Scientist: The target is a TetR family transcriptional regulator from Psychrobacter: MDARTKILNAASELFLEGGGDALSVRAISKRAGLSTIGIYSHFQGKQGILDALYIEGFNLVREAMDVIPEGRANKEQVLEACLGYLNVGEKYEAHYRLIFGESDAGYQPSIEAIAARDSAFSKLVRVAGSYLLEDASVTQRRQIALDIWAIVHGYVSISHHVVFADELELDWKTMALRVVEVQLDASDLTKAKYQ

The starting binder is a nanobody: QVQLVESGGGLVQPGGSLRLSCAASGFMFEFWAMNWVRQPPGKGLEWVSDISDDGSSTTYADSVEGRFTIIRDNDKKMVYLQMTSLKTEDTAVYYCARGLRLRISGSDAYLLRYEGQGTQVTVSS

Predicted structure:
Amino acid sequence: MDARTKILNAASELFLEGGGDALSVRAISKRAGLSTIGIYSHFQGKQGILDALYIEGFNLVREAMDVIPEGRANKEQVLEACLGYLNVGEKYEAHYRLIFGESDAGYQPSIEAIAARDSAFSKLVRVAGSYLLEDASVTQRRQIALDIWAIVHGYVSISHHVVFADELELDWKTMALRVVEVQLDASDLTKAKYQ
Amino acid sequence: QVQLVESGGGLVQPGGSLRLSCAASGFMFEFWAMNWVRQPPGKGLEWVSDISDDGSSTTYADSVEGRFTIIRDNDKKMVYLQMTSLKTEDTAVYYCARGLRLRISGSDAYLLRYEGQGTQVTVSS
Repeated sequence: MDARTKILNAASELFLEGGGDALSVRAISKRAGLSTIGIYSHFQGKQGILDALYIEGFNLVREAMDVIPEGRANKEQVLEACLGYLNVGEKYEAHYRLIFGESDAGYQPSIEAIAARDSAFSKLVRVAGSYLLEDASVTQRRQIALDIWAIVHGYVSISHHVVFADELELDWKTMALRVVEVQLDASDLTKAKYQ
Repeated sequence: QVQLVESGGGLVQPGGSLRLSCAASGFMFEFWAMNWVRQPPGKGLEWVSDISDDGSSTTYADSVEGRFTIIRDNDKKMVYLQMTSLKTEDTAVYYCARGLRLRISGSDAYLLRYEGQGTQVTVSS
């Protein structure tokens, strides 16, 4: 395992144990078994480590939605992309929690980190937004993507929460996919009603 | 981009054994549950088995439980189906698929992605 990977794994472990407040170059150095000089040889301190985890998290989300529709996506393609998202949320809890709101106070993503976030959202807009008919506006396509993102985000977040995880059954990803399916069906009825 | 390539089929006698392979590429294989599905002659698709993303959980159709074993190797991006005690009714084209055994509303299909040509298994004396 190379030093970069050791540092990011140590940061992820510390984050899961104590949140953003547990992250310091010194704590990461101790957990990774590297000197603080060794940390700085790979990253620009805490900011660089947080940027790397943030970028990695959104890239994982984007790559997990590996559906490329030609024209309109069908229901199956949207659900498949959502399943990919849910798999990342399950497998990479630390990254997921970092990118969606449990960051260190005062963390401001770099321009590269913002680009990774925007790329992941654009992928969701392309897949989920393409489910709508050809005359749907860019605003409508973005709105359905945000609605779907809110659903899958909510289920992943609840699945991570120690207090509420027991309220979800073993099939929480299936529960999330059923709610997305209801949203897609509702959008079909709304389109038909107003067309 | 997503590619699934099945192999290892052939002609075997009843009671015989085969091991099917599925080579995966073009996606983050280790994030996905994998499945074997088969199509007997003149019939629709029949789900056979699945394995969780880390291999810790497996399930089987009643008709194959105790005779078939699904295995995955995430380092090689491979799924296997070890088949023993083969019967004539196991004759089918076998496909591997990515996803969940989840019925889509308004469809008879599962939320499974197929990309390969399948591999023919023929059990005959």

Where do they meet?

Colleague: On a mostly helical target surface, where hydrophobic Leu79, Leu83, Val88 and Leu177 lie among charged residues such as Asp66, Glu80, Lys91 and Glu181. Numbering is sequential along each chain, with no antibody scheme. All structures and binding effects here are computed predictions, not experimental measurements.

Scientist: The binder's Trp32 rests against target Leu83 and Gly84. What does Trp32Asn do?

Colleague: Predicted affinity falls sharply from the starting design, and no reliable pose emerges. Glycine leaves room on a helix surface for a broad ring, which asparagine probably cannot replace.

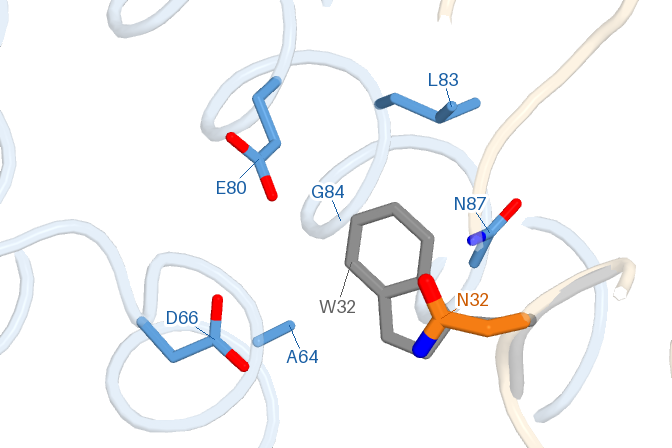
Trp32Asn laid onto the earlier pose near target Leu83 and Gly84, with the old side chain gray, the new one orange and target residues blue. Each close-up shows one of several predicted models, with close polar atoms joined by dashes; the text counts only contacts that most of the models share.

Scientist: What about Arg113Lys? The arginine lies against target Glu80 and forms a salt bridge with it.

Colleague: The calculation disfavors it and leaves the pose uncertain. Lysine keeps the charge, so arginine's reach and its flat, hydrogen-bonding tip may matter too.

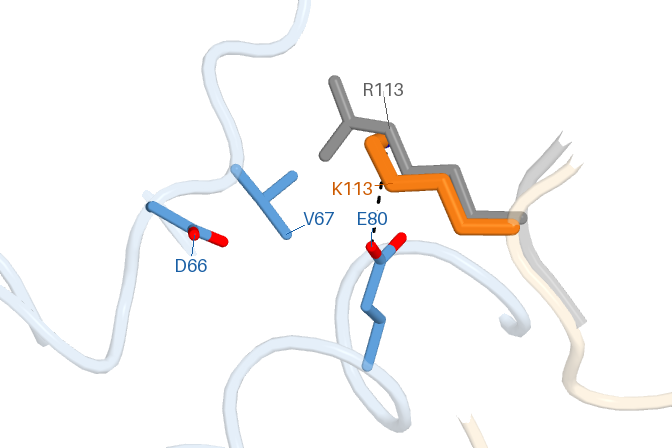
Arg113Lys with target Asp66 and Glu80.

Scientist: And Phe27Lys, where the ring only grazes target Asp66?

Colleague: The predicted effect is negative, with no dependable pose. So faint a contact explains little, though the ring may support the binder's own loop.

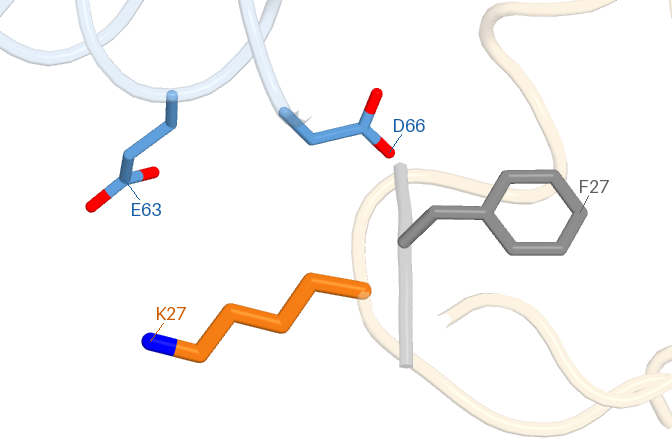
Phe27Lys near target Glu63 and Asp66.

Scientist: How does Trp32Arg fare, replacing the ring over target Leu83 and Gly84?

Colleague: It is strongly disfavored by the calculation, which cannot place the binder with confidence. Arginine is large, so the patch seems to need a nonpolar face as well as size.

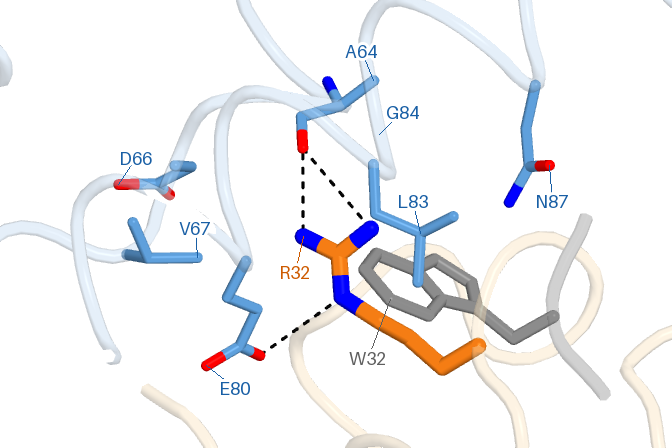
Trp32Arg with target Glu80, Leu83 and Gly84.

Scientist: The binder's Ser105 touches target Glu181 and makes a backbone hydrogen bond to it. What happens with Ser105Gly?

Colleague: Predicted affinity falls, and the pose is unresolved. Glycine could still make a backbone bond, but its flexibility may loosen the loop.

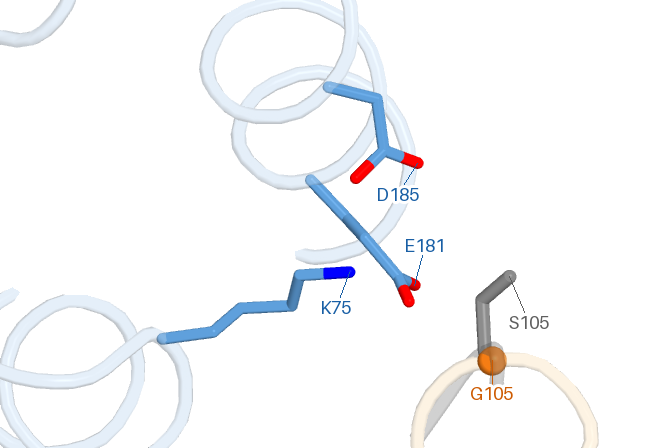
Ser105Gly near target Lys75, Glu181 and Asp185.

Scientist: What of Leu100Ile, where the leucine contacts target Leu83?

Colleague: The predicted effect is positive, making this the best design so far, and Ile100 is carried forward. It still meets Leu83, while the binder's Leu111 gains contact with target Glu80. Branching nearer the backbone may steady the loop.

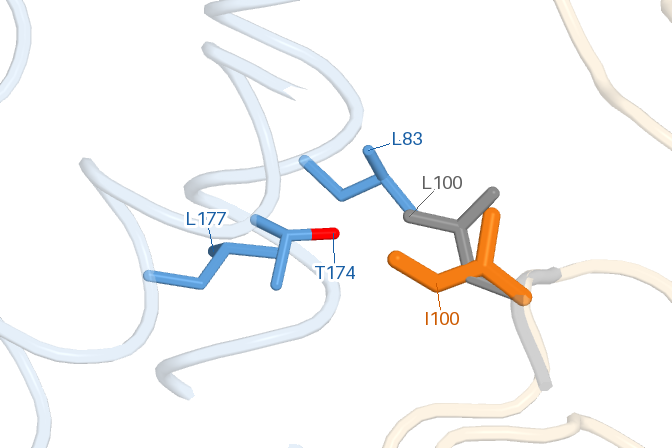
Leu100Ile with target Leu83, Thr174 and Leu177.

Scientist: The binder's Ile104 leans on target Lys75 and Glu76. How does Ile104Gly compare?

Colleague: Predicted affinity drops far below the best design so far, and no trustworthy pose remains. Glycine probably gives up packing against the carbon stems of those charged residues and makes the loop more mobile.

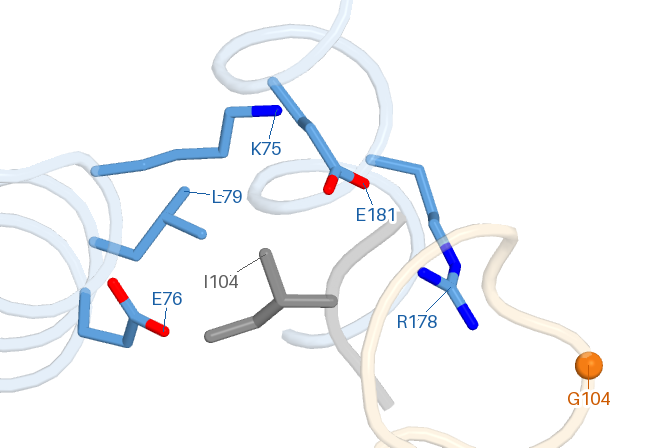
Ile104Gly laid onto the earlier pose near target Lys75 and Glu76.

Scientist: And Gly99Asn? That glycine has no consistent contact with the target.

Colleague: The calculation strongly disfavors it and settles on no pose. Contacts do not explain this, but the loop may need glycine's small size or unusual backbone angles.

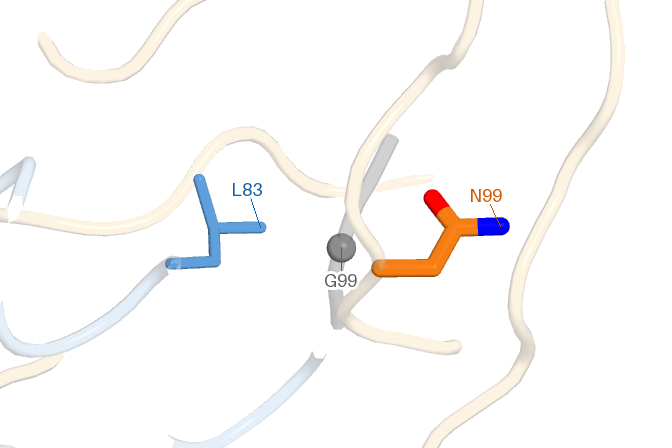
Gly99Asn laid onto the earlier pose near target Leu83.

Scientist: What does Ile100Val do, where the isoleucine sits on target Leu83?

Colleague: Its predicted effect is negative, so Ile100 stays. Valine still reaches Leu83 and shares isoleucine's branching, but with one carbon fewer it probably fills the space less well.

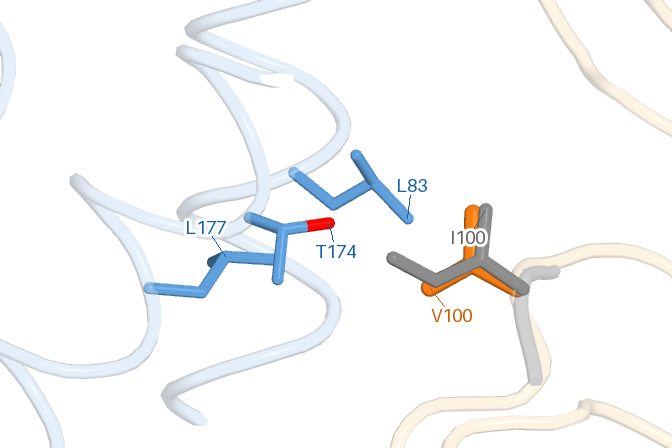
Ile100Val with target Leu83, Thr174 and Leu177.

Scientist: How about Ser105Asn, at the backbone bond to target Glu181?

Colleague: Predicted affinity falls steeply, without a credible pose. Asparagine and glycine both readily adopt unusual backbone angles, so either might reshape this turn, though that is tentative.

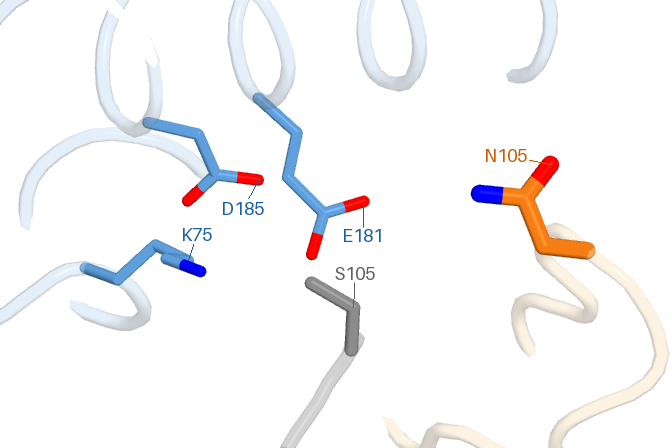
Ser105Asn laid onto the earlier pose near target Glu181 and Asp185.

Scientist: And Ile104Phe, replacing the side chain against target Lys75 and Glu76?

Colleague: The predicted effect is strongly negative. The ring keeps those contacts and adds target Leu79, but binder Asp53 loses its packing against target Lys91, and binder Arg113 loses a hydrogen bond to the backbone of target Asp66. The extra bulk may shift the whole binder.

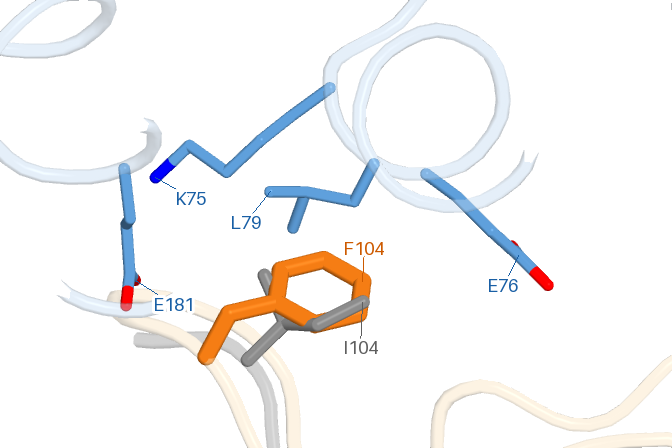
Ile104Phe with target Lys75, Glu76 and Leu79.

Scientist: What about Glu30Asp/Ser105Glu? Glu30 just brushes target Lys91, and Ser105 has its contact and backbone bond with target Glu181.

Colleague: The calculation favors the pair, and both join the best design so far. Asp30 makes a backbone hydrogen bond to Lys91, and Glu105 keeps the bond to Glu181 despite their like charges. The new bond may help, but neither change can be credited alone. The same Asp53 and Arg113 contacts vanish as with Ile104Phe, so those losses alone probably do not explain that earlier result.

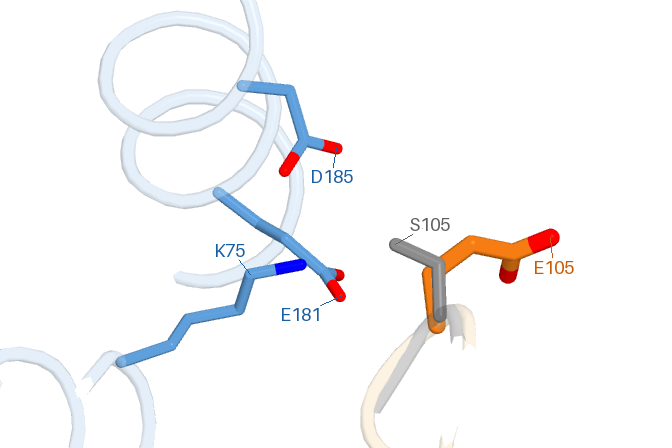
Ser105Glu near target Lys75, Glu181 and Asp185.

Scientist: From there, what does Asp30Glu/Gly99Arg do? Asp30 has that bond to target Lys91, and Gly99 now skims target Leu83.

Colleague: Predicted affinity falls a long way, and the pose becomes unreliable. Earlier designs accommodate Glu30, while Gly99Asn is strongly disfavored, so crowding at position 99 is the likelier cause, though this pair cannot prove it.

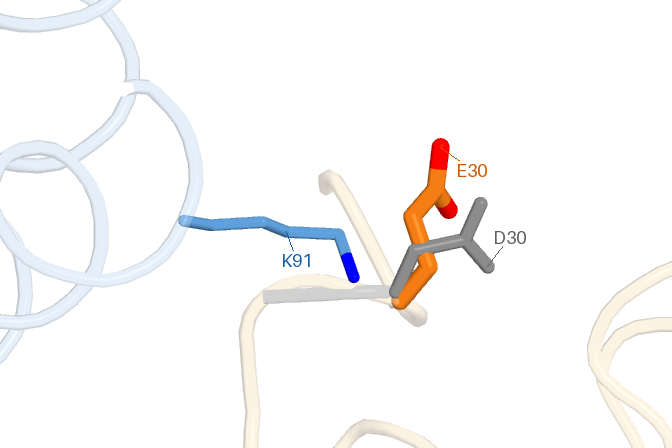
Asp30Glu laid onto the earlier pose beside target Lys91.

Scientist: The binder's Phe31 nestles among target Asn87, Val88, Lys91 and Tyr92, with a backbone hydrogen bond to Asn87. What comes of Phe31Leu?

Colleague: Predicted affinity rises greatly, and this becomes the best design so far. Leucine keeps all those contacts and adds target Ala64, although binder Ile104 loses touch with target Lys75. A smaller, more adaptable hydrophobic side chain probably seats better here than a rigid ring.

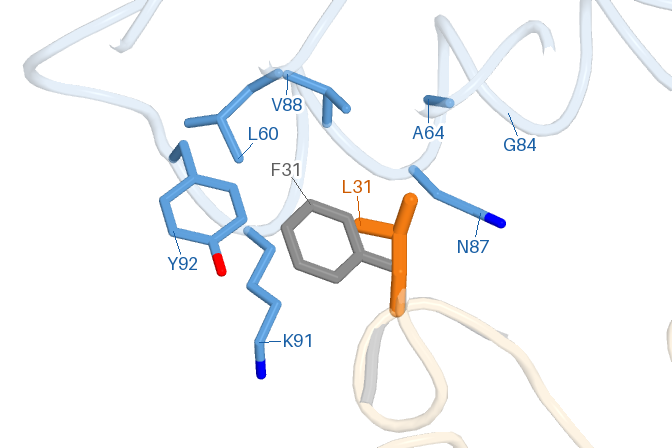
Phe31Leu among target Ala64, Asn87, Val88, Lys91 and Tyr92.

Scientist: And Tyr110His/Arg113Asn? Tyr110 hardly reaches target Glu76, while Arg113 lies against target Glu80 and now forms salt bridges with it and target Asp66.

Colleague: The pair is disfavored by the calculation. His110 has no stable contact, and Asn113 touches and hydrogen-bonds to Glu80 without the salt bridges. Binder Leu111 gains target Leu83. Losing the positive charge is a plausible cost, but the histidine may contribute.

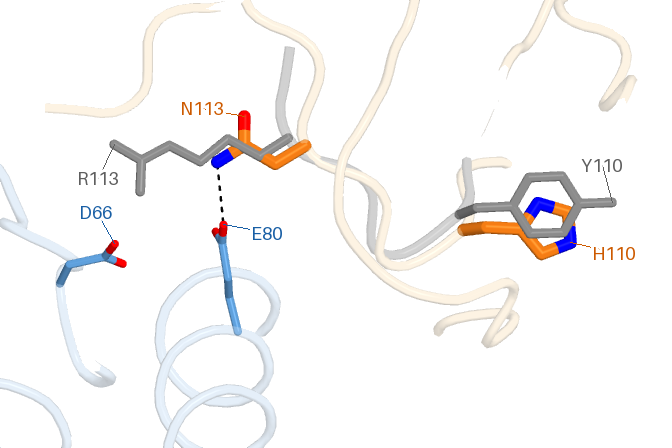
Tyr110His/Arg113Asn with target Asp66 and Glu80.

Scientist: The binder's Leu111 lies across target Glu76, Leu79 and Glu80. How does Leu111Tyr fare?

Colleague: It has a large negative predicted effect. Tyrosine keeps Leu79 but trades the others for target Leu177 and a hydrogen bond to target Glu181. Binder Leu102 swaps target Leu177 for Thr174, binder Arg103 loses its backbone bond to target Arg178, and binder Ile104 leaves Glu76. The ring seems to displace its neighbors.

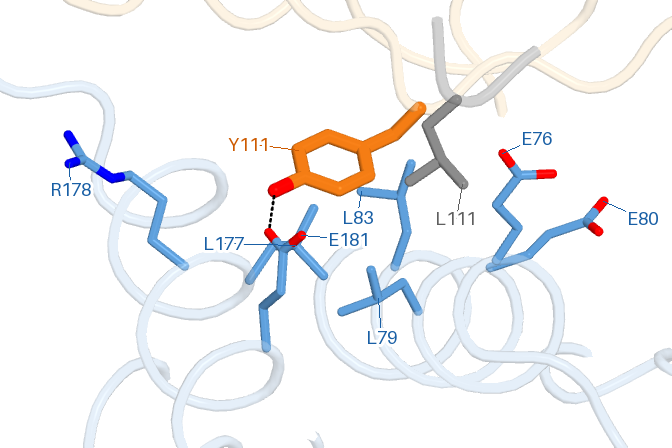
Leu111Tyr with target Glu76, Leu79, Leu177 and Glu181.

Scientist: What about Arg103Asn, at that backbone bond to target Arg178?

Colleague: Predicted affinity falls. Asn103 loses the bond and merely grazes target Thr174. Binder Leu102 swaps Arg178 for Thr174 and binder Leu111 gains target Leu83, but binder Ile104 and Glu105 lose their links to target Glu76 and Glu181, respectively. Even where the bond involves backbone, the side chain may help position the loop.

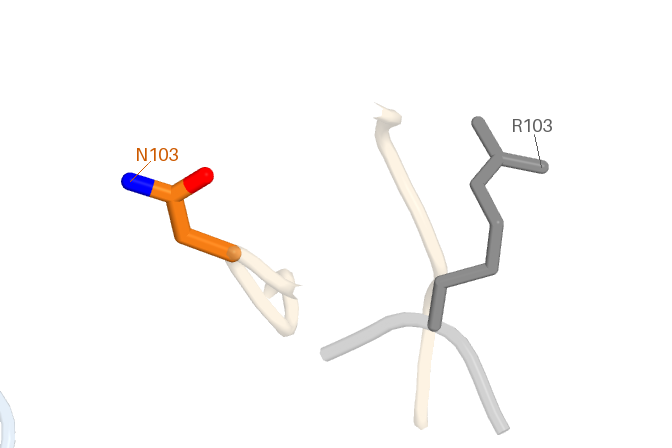
Arg103Asn with the old binder laid onto the new pose and no target residue close enough to draw.

Scientist: And Met28Phe/Ile104Ser? Met28 covers target Glu63 and Ala64, and Ile104 meets target Glu76.

Colleague: The calculation disfavors this design. Phe28 contacts target Leu60 and Glu63, while Ser104 only brushes target Arg178. Binder Leu102 trades target Leu177 and Arg178 for Thr174, binder Glu105 loses its bond to target Glu181, and binder Leu111 gains target Leu83. The rearranged loop may be responsible, but the two changes cannot be separated.

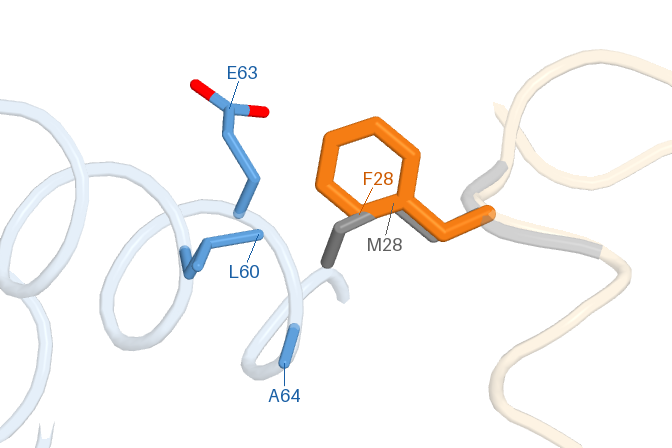
Met28Phe with target Leu60, Glu63 and Ala64.

Scientist: Which design is best overall?

Colleague: The one carrying Glu30Asp/Phe31Leu/Leu100Ile/Ser105Glu, with a confidently modelled interface and predicted affinity far above the start: QVQLVESGGGLVQPGGSLRLSCAASGFMFDLWAMNWVRQPPGKGLEWVSDISDDGSSTTYADSVEGRFTIIRDNDKKMVYLQMTSLKTEDTAVYYCARGIRLRIEGSDAYLLRYEGQGTQVTVSS

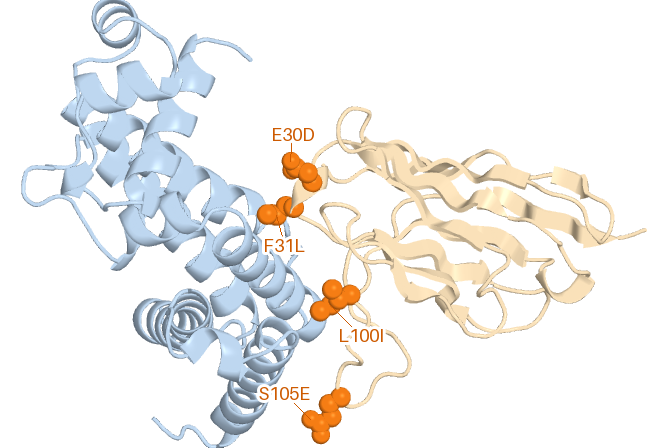
The whole final complex, with the target pale blue, the binder pale orange and side chains that differ from the start as orange spheres.

Scientist: So what does this target want from a binder?

Colleague: The predictions favor closely fitted hydrophobic side chains. On the binder, that means Leu31 among target Ala64, Val88 and Tyr92, Trp32 over target Leu83 and Gly84, and Ile100 against Leu83. Medium-sized aliphatic residues suit binder positions 104 and 111, along the target helix bearing Glu76. Binder Met28 and Leu102 add packing, though neither is varied alone.

Around that core, they favor binder Arg98 and Arg113 pairing with target Asp66 and Glu80, although Arg98 is never varied. They also favor backbone hydrogen bonds linking binder Asp30, Arg103 and Glu105 to target Lys91, Arg178 and Glu181, respectively.

In the binder, the predictions argue against polar replacements for Trp32, aromatic rings at 104 or 111, trimming Ile100 or Ile104, and glycine or asparagine at 105. They also favor keeping Phe27 and Gly99, which scarcely meet the target but may shape the loops that do.